# Designing a nanobody against a RelE/ParE family toxin

The target is a RelE/ParE family toxin from a type II toxin-antitoxin system of Sphingobacteriaceae.

Target sequence: MNHILRYSPDAETDLDEIDEYYTDISSSVVKNFFKEFFETIAFIEQDPKLFQVRYRGIRIAPMYRYPYGIHYIHNQNSITILRVLHTKRYFK

The binder is a 120-residue nanobody.

Starting sequence: QVQLQESGGGLVQPGGSLRLSCAASGLIHDYYMMSWYRQAPGKERELVATTILAIRWKQYADSVKGRFTISRDNAKNTVSLQMNSLKPEDTAVYYCNLQDLLDPDDTEYWGQGTQVTVSS

The target's site is mostly helical. It includes hydrophobic L15, F34, F37, F38 and I41, acidic E12, D16, D19 and E45, and basic K31 and K35, along with L5 and Y7 on a strand. Numbering is sequential along each chain, without an antibody scheme.

All structures and binding effects here are computed predictions, not laboratory measurements. Each mutant is built on the working design, the best so far, and replaces it only if predicted to be better.

## 1. I52R

The predicted effect of I52R is unfavorable for binding. In CDR2, I52 rests against the target's F34 and F38, while the arginine mutant has no reliable placement. A charge probably sits poorly on this aromatic surface.

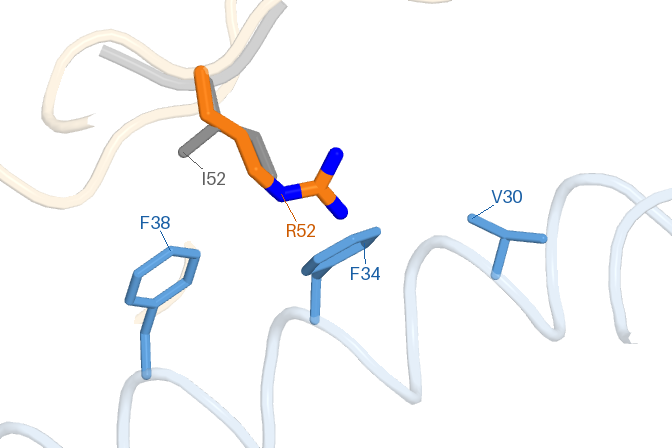
I52R laid onto the earlier pose near F34 and F38, with the old side chain gray, the new one orange and target residues blue. The close-ups each come from a single predicted structure, whose polar contacts are dashed; the description keeps to bonds found in a majority of the models.

## 2. W57R

W57R is predicted to lower affinity. This CDR2 tryptophan packs against target D19 and F34 and hydrogen-bonds to D19. Arginine could in principle pair with the aspartate, but no dependable complex emerges, suggesting that the broad ring matters.

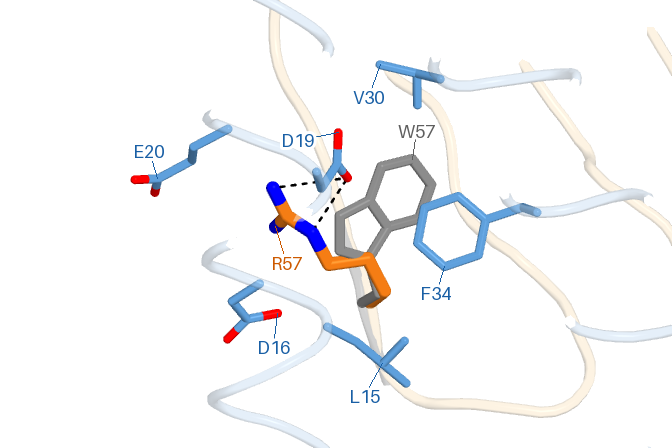
W57R with target L15, D16, D19 and F34.

## 3. I52V

With I52V, the modelled complex is weaker, and its geometry is uncertain. Valine stays hydrophobic but is one carbon smaller. Together with I52R, this suggests that packing against target F34 and F38 needs both nonpolar character and sufficient reach.

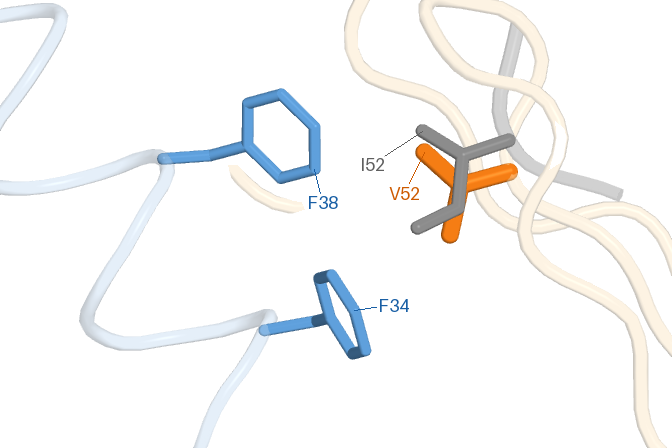
I52V with target F34 and F38.

## 4. L101F and L102I

Prediction places L101F with L102I below the working design. Both CDR3 leucines touch target F38, with L101 also meeting K35 and L102 meeting E39. The mutant cannot be positioned reliably. Added bulk or altered branching could be responsible, but the pair does not separate them.

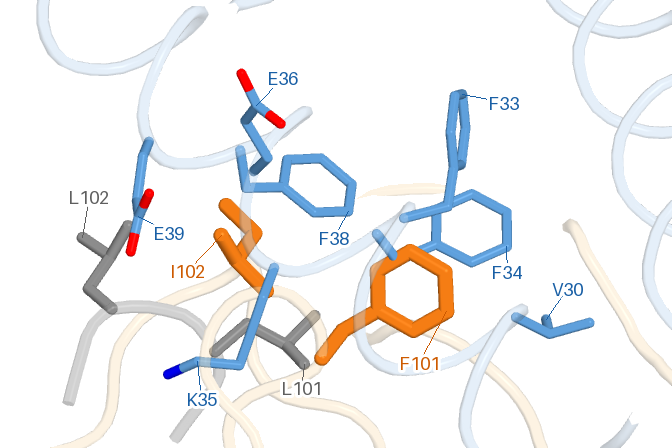
L101F and L102I laid onto the earlier pose near target K35, F38 and E39.

## 5. D103E

The binder with D103E is expected to underperform the working design. In CDR3, D103 makes a backbone hydrogen bond to target K35. Glutamate preserves both backbone and charge, yet the binding mode becomes uncertain. The contacts do not explain why.

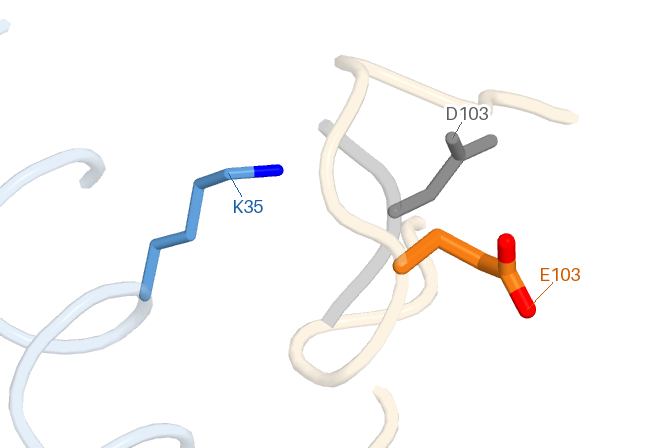
D103E with target K35.

## 6. Y31D

The computed effect of Y31D is unfavorable. In CDR1, Y31 lies against target F38 and I41 and hydrogen-bonds to E45. The mutant yields no trustworthy arrangement. Aspartate plausibly gives up the packing while bringing negative charge toward E45.

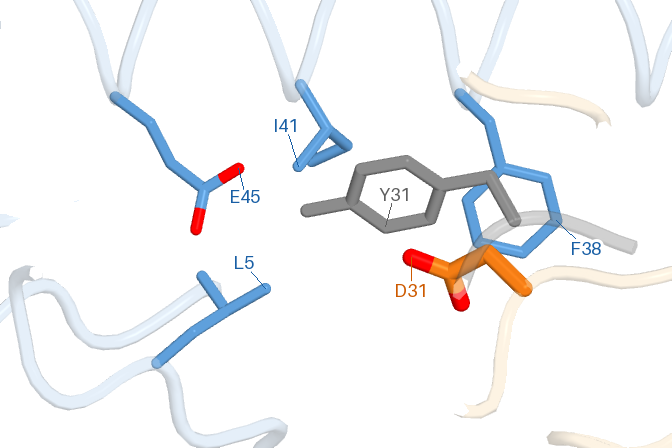
Y31D with target F38, I41 and E45.

## 7. L102F

L102F is predicted to reduce affinity. Leucine contacts target F38 and E39, whereas the phenylalanine mutant has no well-defined position. A rigid ring may be hard to accommodate here, even beside another aromatic residue.

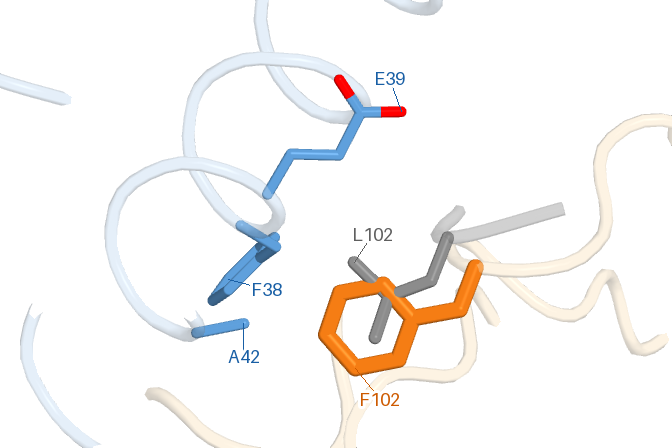
L102F with target F38, E39 and A42.

## 8. L101T

When L101T is introduced, the predicted complex is weaker and its structure doubtful. L101 packs against target K35 and F38, and its backbone hydrogen-bonds to K35. Shorter, more polar threonine probably covers that surface less well.

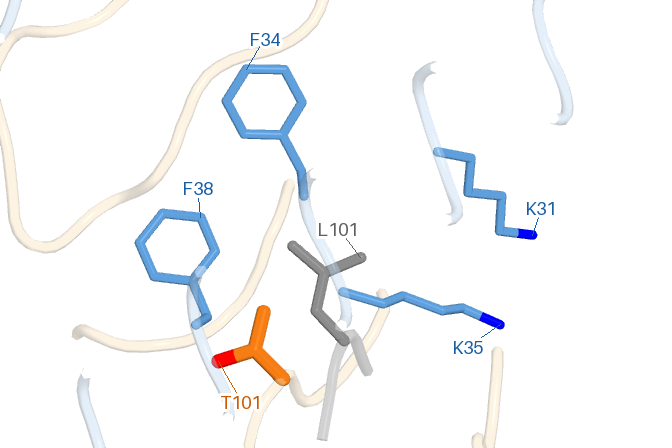
L101T with target F34, K35 and F38.

## 9. W57I and Q59N

W57I with Q59N falls below the working design in predicted binding. Both original CDR2 side chains hydrogen-bond to target D19. Isoleucine cannot do so and asparagine has less reach, so either might account for the unresolved pose. The starting sequence remains the working design.

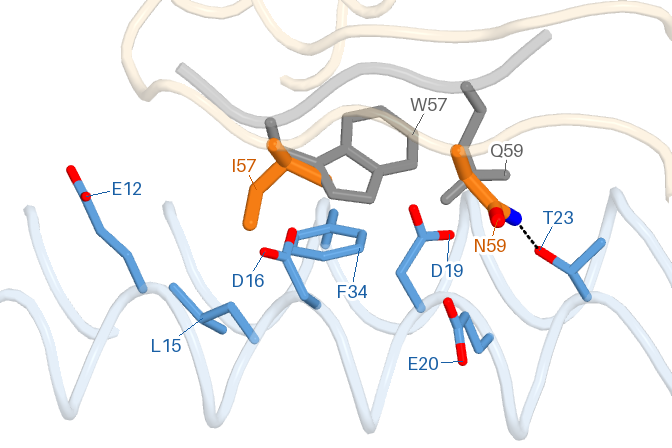
W57I and Q59N with target D19, T23 and F34.

## 10. Y31R

The binder with Y31R is predicted to outbind the working design by a wide margin, and replaces it. Arginine keeps the contact with target F38, gives up I41, and turns the hydrogen bond to E45 into a salt bridge. Charge complementarity likely drives the gain, consistent with the Y31D result.

Elsewhere, binder I55 gains contact with target F34 and binder R56 with E12, while binder L102 leaves E39.

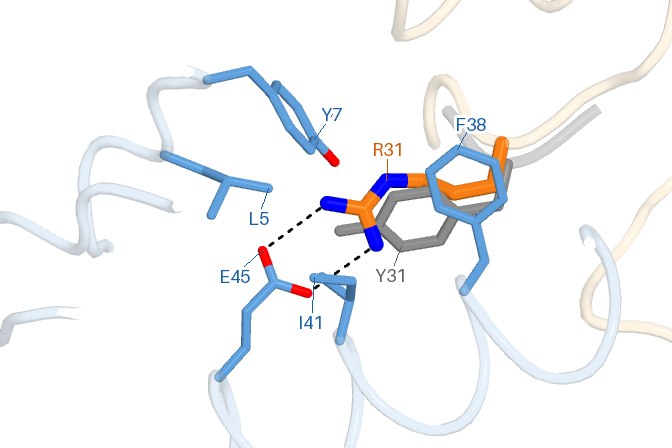
Y31R with target F38, I41 and E45.

## 11. R31L

The predicted effect of R31L is strongly unfavorable. Leucine might still pack against target F38, but it cannot form the salt bridge to E45, and no convincing complex appears. Hydrophobicity alone seems insufficient here.

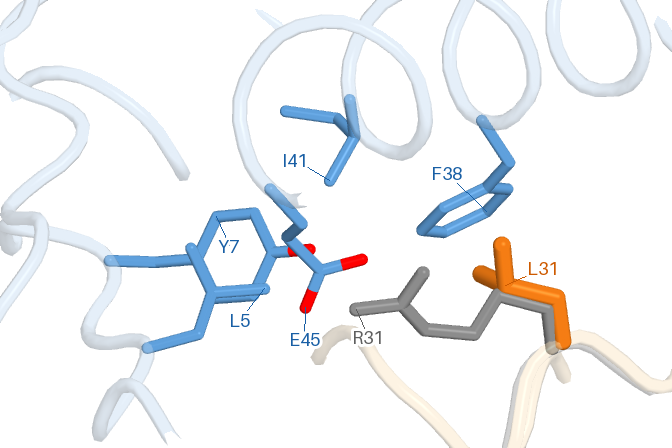
R31L laid onto the earlier pose near target F38, I41 and E45.

## 12. R31K and D106G

R31K with D106G is predicted to lower affinity sharply, leaving the binding mode unclear. Lysine retains the charge facing target E45 but lacks arginine's flat guanidinium group. Glycine removes the CDR3 salt bridge to target K35. Since both change together, we cannot say whether lysine alone would serve.

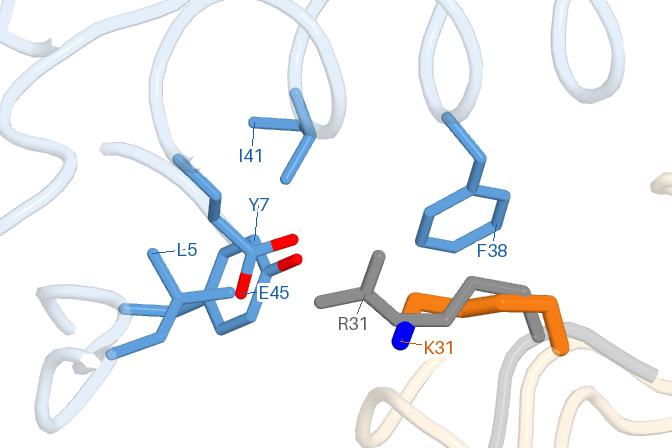
R31K with target F38, I41 and E45.

## 13. A54V

With A54V, the modelled complex is weaker. Alanine and valine both touch target F38 from CDR2, so the contacts offer no direct explanation. The larger, branched side chain may crowd a close fit. The working design still carries only Y31R.

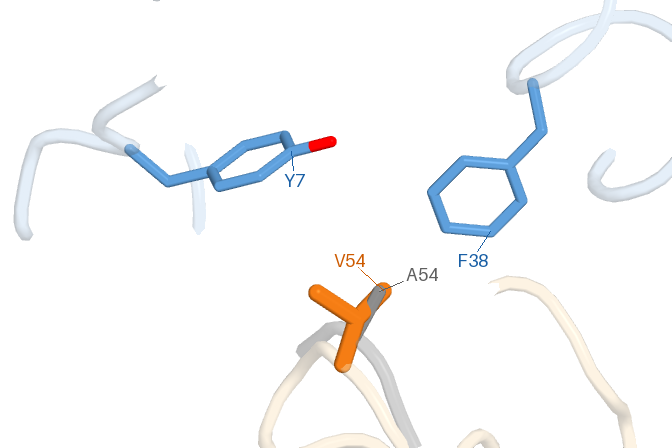
A54V with target Y7 and F38.

## 14. Q59H and L102M

Prediction places Q59H with L102M above the working design, and both are carried forward. Before this change, Q59 hydrogen-bonds to target T23, having shifted from D19. Histidine hydrogen-bonds to D19 and packs against both residues. Methionine maintains leucine's contact with target F38, while binder Q99 loses its hydrogen bond to target K31.

The histidine ring and methionine's flexibility could each help, but neither mutation is tested alone.

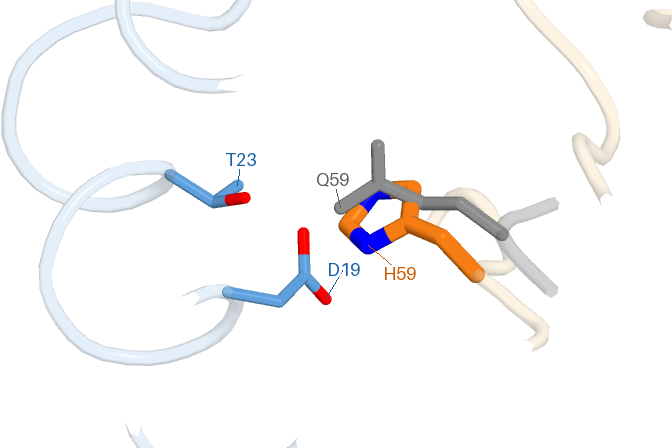
Q59H with target D19 and T23.

## 15. R56S

The binder with R56S is expected to roughly match the working design, so the mutation is not kept. In CDR2, R56 lies against target E12 and makes a backbone hydrogen bond to it, while serine only grazes E12. Arginine apparently brings little net benefit, despite the nearby acid.

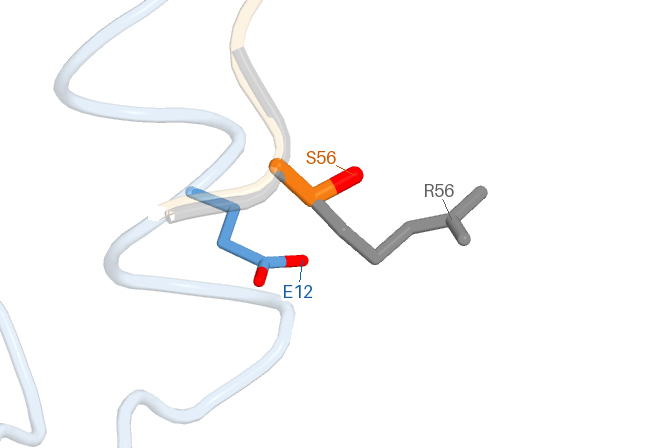
R56S with target E12.

## 16. R56N

The computed effect of R56N is favorable, and it joins the working design. Asparagine still packs against target E12, without the backbone hydrogen bond. Binder I55 trades target F34 for L15 and F37, and binder W57 also gains L15.

The benefit may come from this reseating of CDR2. Simply removing arginine seems insufficient, since serine gives no predicted gain.

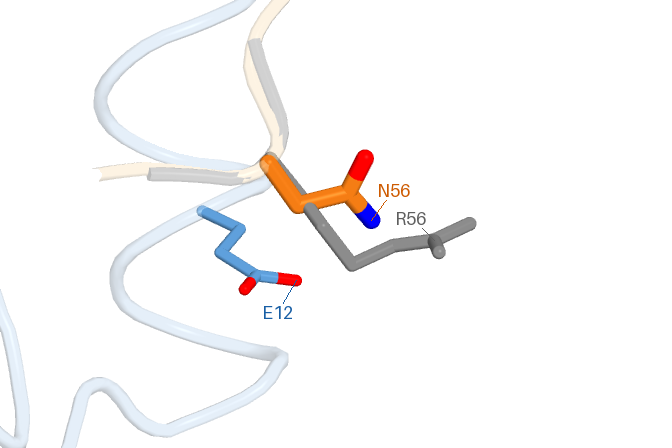
R56N with target E12.

## 17. R31Y and P104R

R31Y with P104R is predicted to lower affinity greatly, and is discarded. Tyrosine keeps the contact with target F38 but loses the salt bridge to E45. At CDR3 position 104, proline and arginine alike only brush target K35. Binder L101 gains a backbone hydrogen bond to K35, but I55 loses target L15 and F37, and M102 loses F38.

The missing salt bridge is a likely contributor, given Y31R, although P104R may also disturb the loop.

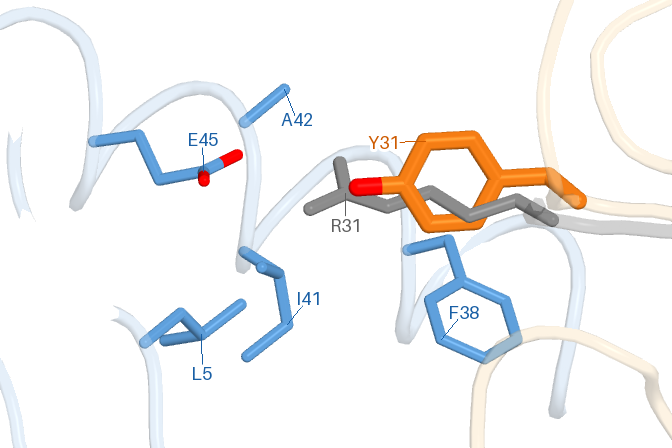
R31Y with target F38, I41 and E45.

## What the target wants from a binder

The best design carries Y31R, R56N, Q59H and L102M. It is predicted to bind far better than the start, with a confidently modelled interface.

Final sequence: QVQLQESGGGLVQPGGSLRLSCAASGLIHDRYMMSWYRQAPGKERELVATTILAINWKHYADSVKGRFTISRDNAKNTVSLQMNSLKPEDTAVYYCNLQDLMDPDDTEYWGQGTQVTVSS

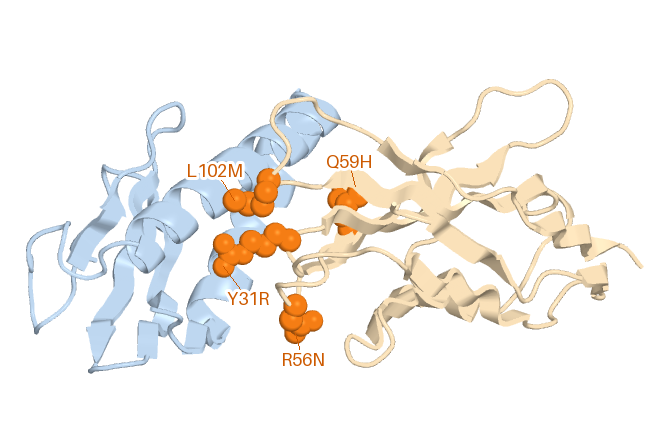
The whole final complex, with the target pale blue, the binder pale orange and side chains that differ from the start as orange spheres.

The predictions favor close, largely nonpolar packing around target F38, supplied by binder I52, A54, I55, L101 and M102. Fit appears to matter: isoleucine is preferred at 52, small alanine at 54 and leucine at 101, while 102 accepts leucine or methionine.

Around this patch, they favor specific polar partners. Arginine at binder position 31, reaching target E45, gives the largest predicted gain. Binder W57 covers target L15, D16, D19 and F34, and asparagine at 56 accompanies new CDR2 packing against L15 and F37. H59 hydrogen-bonds to target D19, though its benefit is seen only together with M102. Binder D103 and D106 hold target K35 through a backbone hydrogen bond and a salt bridge, respectively.

The predictions argue against aspartate or leucine at 31, arginine at 52 or 57, phenylalanine at 102 and threonine at 101. Even the conservative I52V, A54V and D103E lower predicted affinity, so similar chemistry does not guarantee a similar fit.